# Designing a nanobody against a putative pterin-4-alpha-carbinolamine dehydratase

The target dehydratase, possibly one domain of the full protein: MTVKLTEQEVSDALSELKGWELRDGKLCTDLEFDNFISAFAFMTRVAMRAEKIDHHPEWSNVYKKVSIALTTHDAGGLSAKDLALAEAIKQELSR

The starting nanobody, numbered sequentially along its chain: EVQLVESGGGVVQPGGSLRLSCVASRIDVEDTFMAWYRQTPGNQRDWLATIFSETFQLYADSVKGRFTVSRDNAKNTVYLQMNSLRPEDTALYYCRDLLEGYWGQGTLVTVSS

The two are predicted to dock like this:
Amino acid sequence: MTVKLTEQEVSDALSELKGWELRDGKLCTDLEFDNFISAFAFMTRVAMRAEKIDHHPEWSNVYKKVSIALTTHDAGGLSAKDLALAEAIKQELSR
Amino acid sequence: EVQLVESGGGVVQPGGSLRLSCVASRIDVEDTFMAWYRQTPGNQRDWLATIFSETFQLYADSVKGRFTVSRDNAKNTVYLQMNSLRPEDTALYYCRDLLEGYWGQGTLVTVSS
Repeated sequence: MTVKLTEQEVSDALSELKGWELRDGKLCTDLEFDNFISAFAFMTRVAMRAEKIDHHPEWSNVYKKVSIALTTHDAGGLSAKDLALAEAIKQELSR
Repeated sequence: EVQLVESGGGVVQPGGSLRLSCVASRIDVEDTFMAWYRQTPGNQRDWLATIFSETFQLYADSVKGRFTVSRDNAKNTVYLQMNSLRPEDTALYYCRDLLEGYWGQGTLVTVSS
């Protein structure tokens, strides 16, 4: 059963995950790209990473904006899977 | 049954270094997220570090710059290199698998003159 992170673990991890914040117990970020094609291409790259690690975001896209929320339902909160996906998203942002 | 066995604890002087090992059985350290915790009497276990991959590790603010988590997948072992040890680092140290939640038995580290 996936381990739920403690508040301290989340707080310390957030100090290293720039651009992410907690909203209603989920790890969230709001991103803006130059245009719709760039936003969709980013989402496609993230989707491939998410499928590889078998952990998927709750997200939406409106034109050039992408909103992402990470959580682990089986843990009842945030888990290491959310942090791993956040790192993968960071890596895709720098491509 | 998954087993995690920590070792390498001992008595060291302030400013010293120690390397802890966590050997896993019936789980591959490469296929999970391994973490280190420590506990002093009467307190909760405090998270210290997690290794996600060879290029991604996270550390608690209290140990950043002094502790390094690493792994050797061929030996199915996770390490905690502890440098610049202080008396407040005295604790029982545990490794943990974060996908299934297994704990090791702990290894004692004492930092004192």

Every structure and outcome here is computed by a structural model, and none has been measured.

## Step 1

Q: How is L98I predicted to alter the way the binder recognises the target?

A: Recognition worsens sharply, and the starting design remains the running best. Binder L98, in CDR3, forms a backbone hydrogen bond with target V3 and rests against V3 and A80. With isoleucine, the model cannot place the binder reliably. The two residues are isomers, so shape is the likely issue: isoleucine branches closer to the backbone.

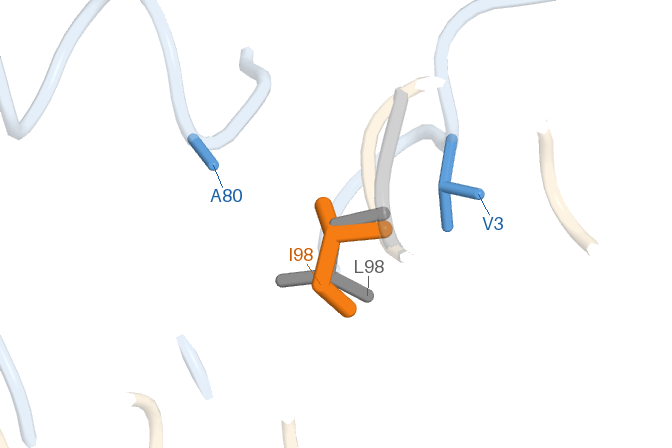
L98I overlaid on the earlier pose near target V3 and A80, with the old side chain gray, the new one orange and target residues blue. Dashes in these pictures mark polar contacts in a single prediction; a bond that most other predictions lack is treated as absent in the text.

## Step 2

Q: Claim: the L58K variant and the running best are predicted to bind about equally. True or false?

A: False; the variant is predicted to bind far worse. Binder L58, in CDR2, lies against target A13, E16 and L83. Lysine might seem a good partner for E16, but no dependable complex emerges. Its charge may be poorly suited to nonpolar A13 and L83.

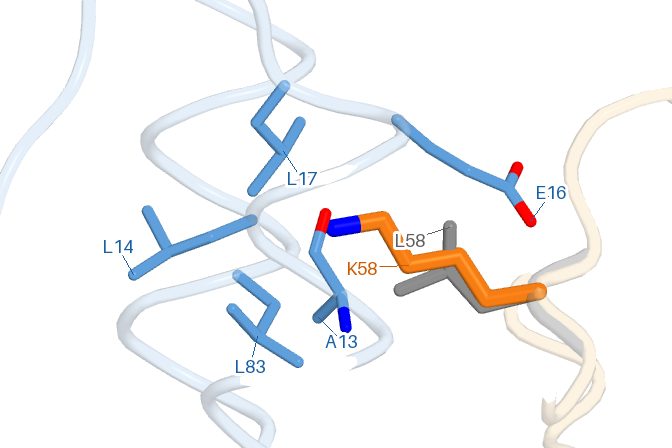
L58K superimposed on the earlier pose, with target A13, E16, L17 and L83.

## Step 3

Q: Would L98W be expected to hurt the binder's grip on the target?

A: No, predicted binding holds about steady, and the edit is not kept. Tryptophan reaches target L5 and E9 while still touching A80, and the backbone bond to target V3 passes to binder L99. Binder Y59 gains a backbone bond to target E16, but binder F33, D61 and R96 each give up a contact. There appears to be room for a large ring, with gains and losses roughly cancelling.

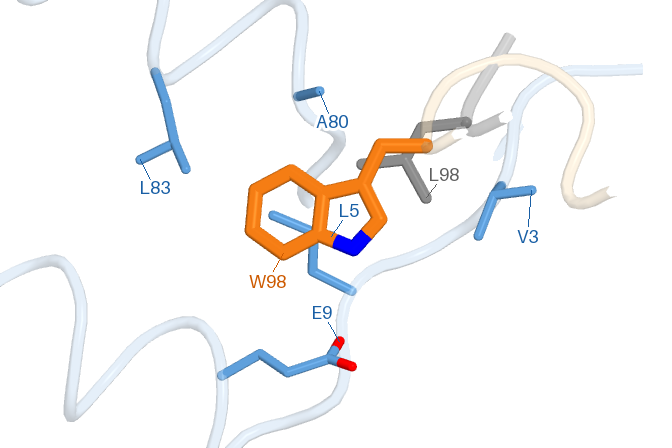
L98W with target V3, L5, E9, A80 and L83.

## Step 4

Q: Does L58Y/R96W/L98M leave predicted binding better or worse than the running best?

A: Far worse. In the running best, binder R96 and L98 both lean on target V3, while binder L58 covers target A13, E16 and L83. The variant has no trustworthy placement. Added bulk could crowd either patch, but we cannot single out an edit.

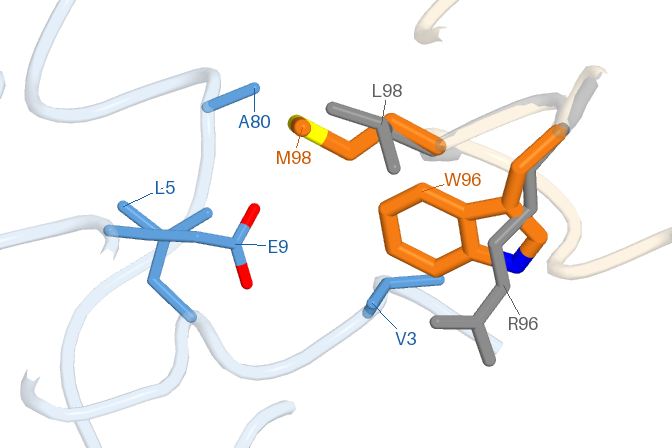
R96W and L98M laid onto the earlier pose, near target V3, L5, E9 and A80.

## Step 5

Q: Up, down or flat: where does Y59K/L99I send predicted binding?

A: Down, steeply. Binder Y59, in CDR2, only grazes target D12 and E16. Binder L99, in CDR3, bonds backbone to backbone with target T2 and lies along target K81. Although the new lysine could complement the nearby acids, the model settles on no clear arrangement, and either edit could be responsible.

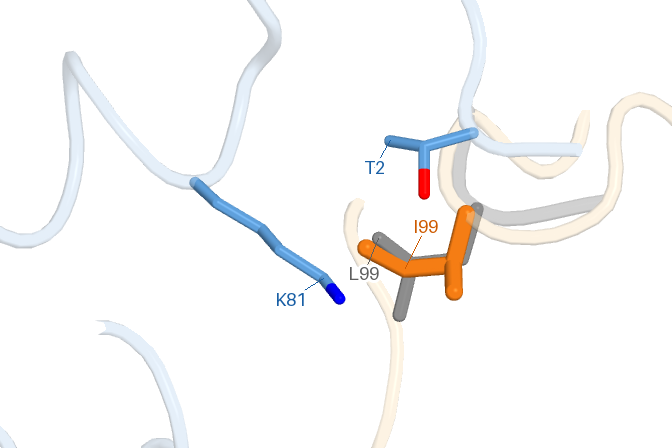
L99I with target T2 and K81.

## Step 6

Q: What does L99M do to predicted recognition of the target?

A: Recognition becomes much poorer. The complex is too uncertain to show what becomes of the contacts with target T2 and K81. Methionine is hydrophobic like leucine, but unbranched and more flexible. Since it is the only edit, we can infer that hydrophobicity alone is not enough at binder position 99.

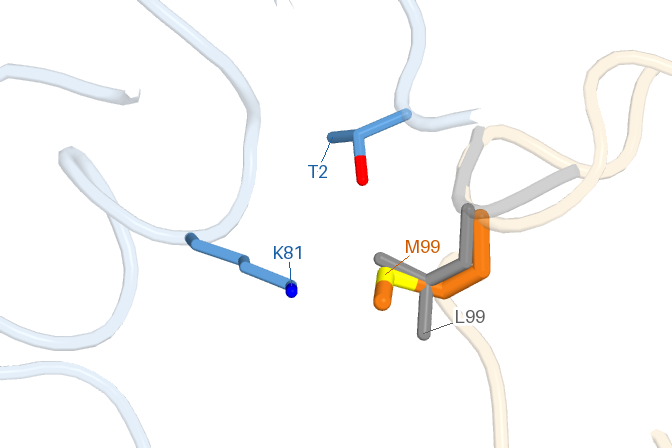
L99M overlaid on the earlier pose beside target T2 and K81.

## Step 7

Q: True or false: Y59R/L98V should bind about as well as the running best in the model.

A: False; predicted binding is far weaker, with no reliable docking. Valine shortens the side chain that meets target V3 and A80, and arginine brings positive charge near target D12 and E16. Valine branches early, as isoleucine does, so the result echoes step 1, though Y59R may also contribute.

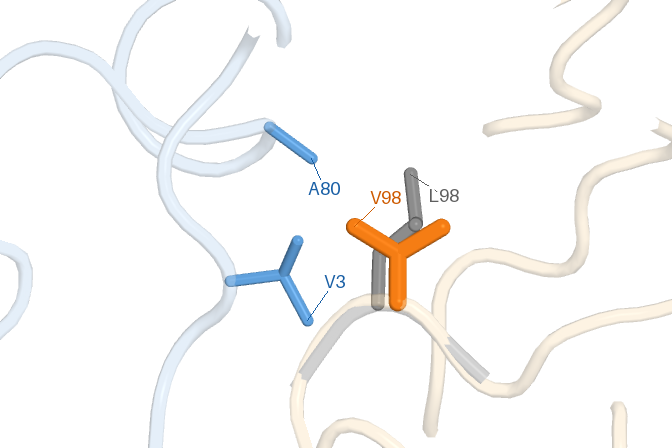
L98V superimposed on the earlier pose, with target V3 and A80.

## Step 8

Q: Is F33V/L99Q/E100L predicted to loosen the binder's grip?

A: Yes, greatly. Binder F33, in CDR1, spreads across target A80, K81 and A84, and valine offers much less surface. Glutamine makes binder position 99 polar, while leucine replaces a CDR3 glutamate that just brushes target M1. With no credible pose, the separate effects stay unresolved.

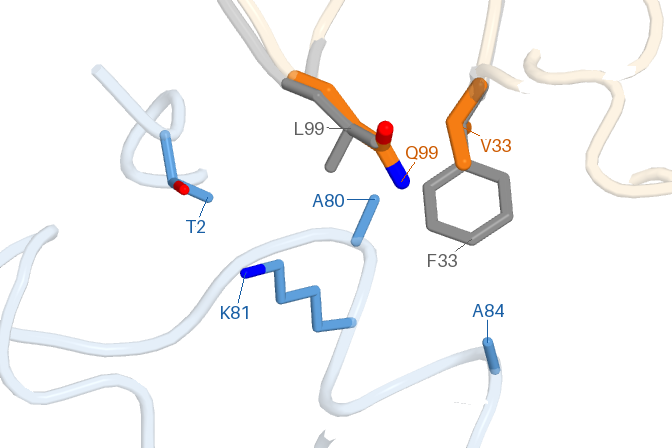
F33V and L99Q laid onto the earlier pose, with target T2, A80, K81 and A84.

## Step 9

Q: With L58T, is predicted binding better or worse than the running best?

A: Better, and this variant becomes the running best. The smaller threonine keeps target A13 but lets go of E16 and L83. Binder E100 gains a backbone hydrogen bond with target M1, while framework residue Y37 loses its bond to target E9. The local contacts do not explain the gain; a small resettling of the whole binder might.

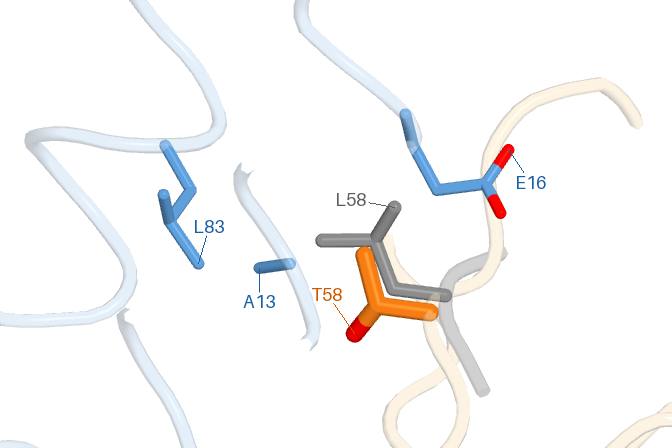
L58T with target A13, E16 and L83.

## Step 10

Q: Does F33Y/F52I move predicted binding up, down or leave it flat?

A: Up, and both edits are carried forward. Binder Y33 still covers target A80, K81 and A84, and I52, in CDR2, still meets target A80, L83 and A84. Alanines leave a helix surface open for rings and aliphatic side chains to approach.

The differences appear elsewhere. Binder T50 and S53 gain hydrogen bonds to target E9 and E87, respectively. Framework W47 shifts from target D12 to Q8, and binder D61 leaves D12, easing a close approach between acids. The pair may seat CDR2 better, but neither edit earns the credit alone.

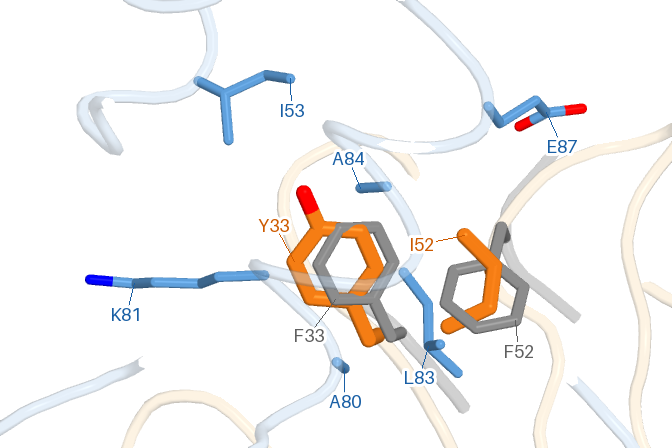
F33Y and F52I with target A80, K81, L83, A84 and E87.

## Step 11

Q: How does T55E change recognition in the model?

A: Predicted recognition is essentially unchanged, so T55 stays. This CDR2 threonine hydrogen-bonds to target E87, and glutamate replaces that bond with a nearby like charge. Binder D61 meanwhile gains a backbone bond to target Q8. That may compensate, or the flexible glutamate may keep the repulsion small.

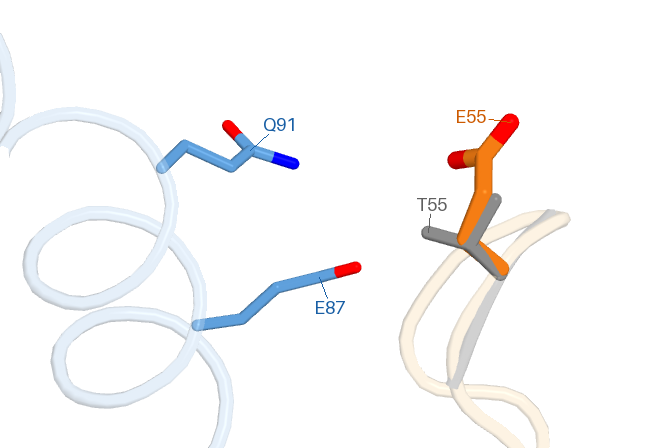
T55E with target E87 and Q91.

## Step 12

Q: Claim: Y33I/Y59D/G101W matches the running best in predicted binding. True or false?

A: False; it is predicted to bind far worse, and its position on the target is uncertain. Binder Y33 loses the ring that covers target A80, K81 and A84. Binder Y59, whose backbone now bonds to target D12, becomes an acid beside an acid. Tryptophan adds bulk in CDR3 where glycine skims target M1 and V3. Any of these could be costly.

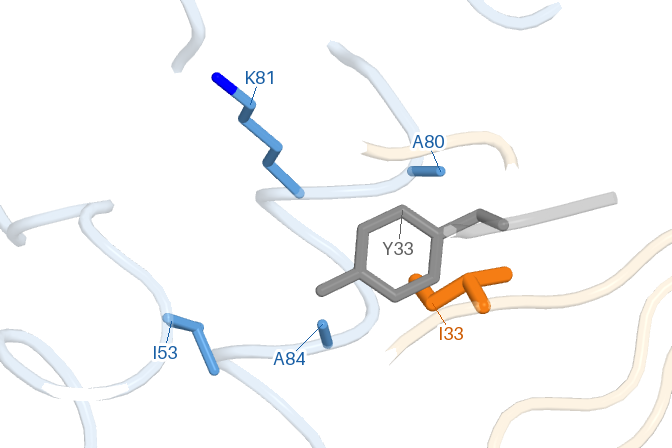
Y33I with target I53, A80, K81 and A84.

## Step 13

Q: Would Q57L/T58L/E100D be expected to weaken the binder's hold?

A: No, it is predicted to strengthen it, and this becomes the running best. The restored binder L58 touches target E9 as well as D12 and A13, a different footprint from the one it began with. Binder L57, in CDR2, makes only glancing contact with target D12 and E16, and binder D100 preserves the backbone bond to target M1.

Wider packing by L58 may help, though no edit is isolated. Since leaving leucine helped in step 9, the preference here may depend on the surrounding residues.

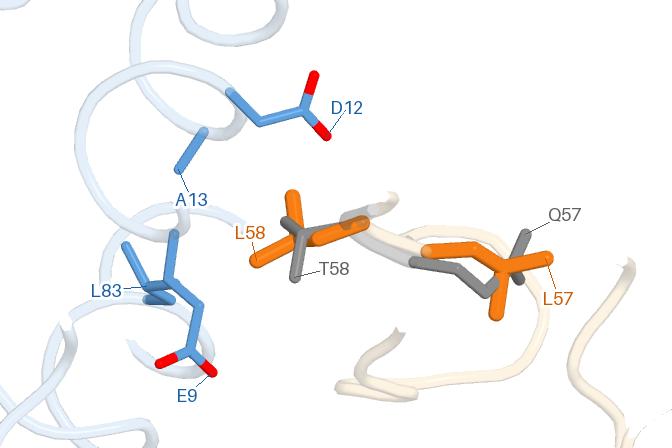
Q57L and T58L with target E9, D12, A13 and L83.

## Step 14

Q: Set against the running best, does F56N make predicted binding better or worse?

A: Much worse. Binder F56, in CDR2, nestles among target A13, E16, L17, L83 and E87, bridging helices. With small, polar asparagine, the model finds no convincing complex. The likely reason is the loss of a broad nonpolar surface against the target's alanine and leucines.

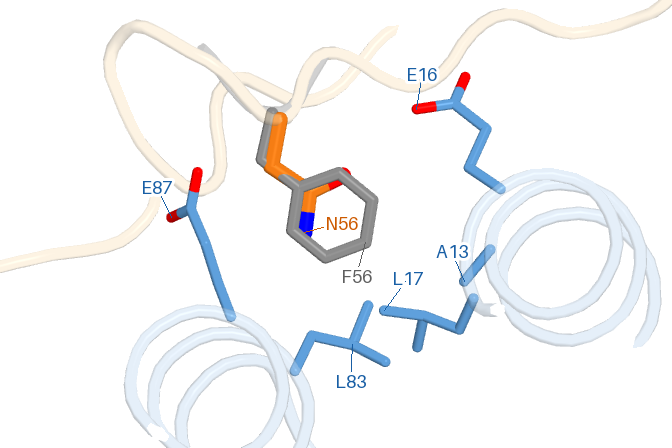
F56N overlaid on the earlier pose, with target A13, E16, L17, L83 and E87.

## Step 15

Q: Up, down or flat: how does L98N/L99Y/D100E affect predicted binding?

A: Down, so the running best stands. Binder N98 retains its contact and backbone bond with target V3 but loses A80. Binder Y99 still touches target K81 but no longer bonds to T2, and binder E100 loses the backbone bond to target M1. Together, the edits seem to peel CDR3 partly away from the target's N-terminus.

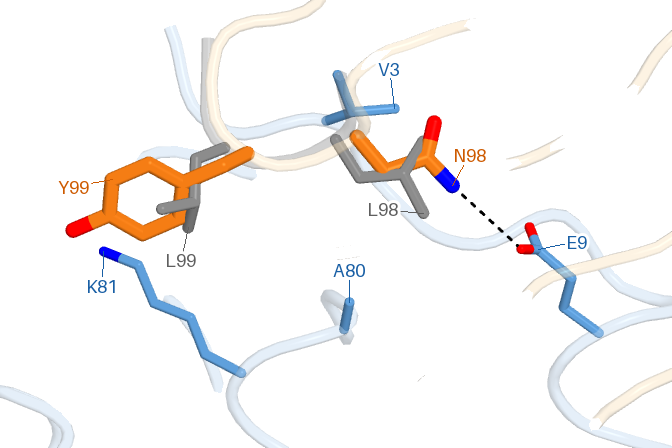
L98N and L99Y with target V3, E9, A80 and K81.

## Step 16

Q: How is Y59F/G101L expected to alter recognition?

A: Predicted recognition worsens, and neither edit is kept. Binder F59 preserves the backbone bond to target D12, which needs no side-chain hydroxyl. Binder L101 gains packing against target M1, but binder L99 loses its hydrogen bonding to target T2. Replacing flexible glycine may distort the loop, although Y59F cannot be cleared.

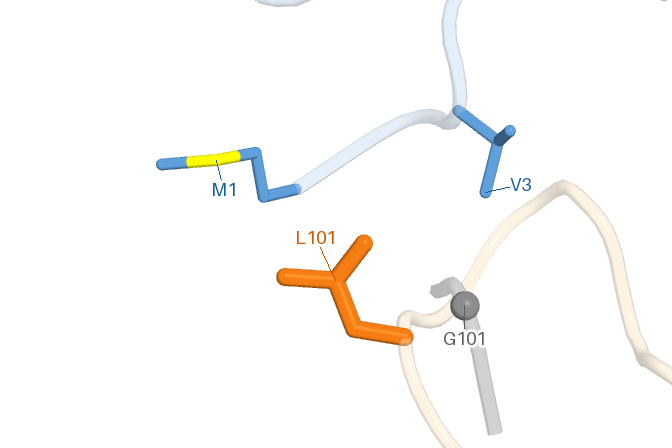
G101L with target M1 and V3.

## Step 17

Q: True or false: T50Y and the running best are predicted to bind about equally.

A: False; the variant is predicted to bind worse and is set aside. Tyrosine keeps this CDR2 position's hydrogen bond to target E9 and adds packing against L5 and E9. However, binder W47 loses its bond to target E9 and slides from Q8 to D12. Binder L58 picks up target E16, binder F56 loses target A13, and binder D61 again approaches the like-charged target D12. The large ring appears to gain local contact by displacing its neighbours.

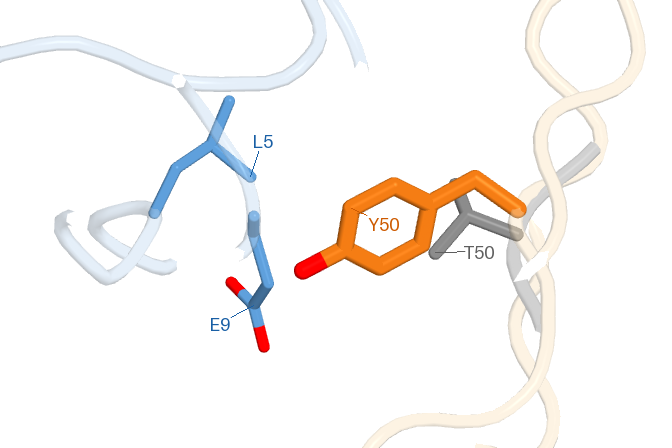
T50Y with target L5 and E9.

## What the predictions favor

The best design overall comes from step 13 and carries F33Y/F52I/Q57L/E100D, with position 58 back at leucine. It is predicted to bind far better than the start, with a confidently modelled interface.

Its sequence: EVQLVESGGGVVQPGGSLRLSCVASRIDVEDTYMAWYRQTPGNQRDWLATIISETFLLYADSVKGRFTVSRDNAKNTVYLQMNSLRPEDTALYYCRDLLDGYWGQGTLVTVSS

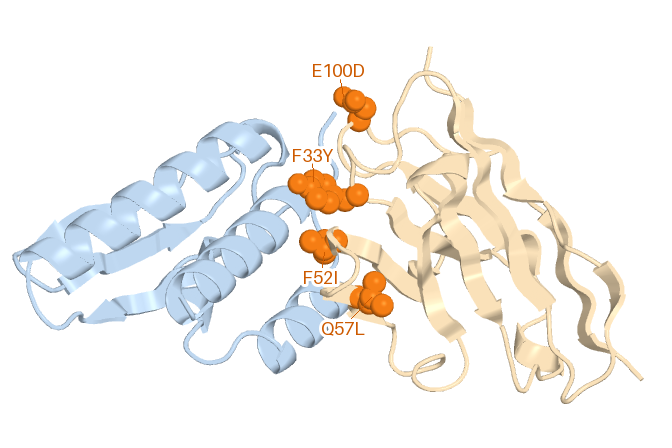
The final complex, with the target pale blue, the binder pale orange and side chains that differ from the start as orange spheres.

On the target's helices, the predictions favor nonpolar cover. Binder F56 supplies a ring among target A13, L17 and L83, and binder Y33 and I52 put a ring and an aliphatic side chain over target A80 and A84. Binder position 58, beside target A13, accommodates leucine or threonine, depending on context.

For the target's acids, they favor hydrogen-bonding partners: binder W47 and compact T50 at target E9, and binder S53 and T55 at target E87, although T55 appears replaceable. Target D12 takes a backbone bond from binder Y59 and a salt bridge from framework K64.

At the target's N-terminus, they favor a CDR3 that pairs backbone to backbone, with binder L98, L99 and D100 meeting target V3, T2 and M1. Leucine suits both 98 and 99, and tryptophan is tolerated at 98.

The clearest binder edits to avoid are L98I, L99M, L58K and F56N, followed by T50Y. Removing the ring at 33, charging 59 or enlarging G101 also looks risky, though those changes appear only in combinations.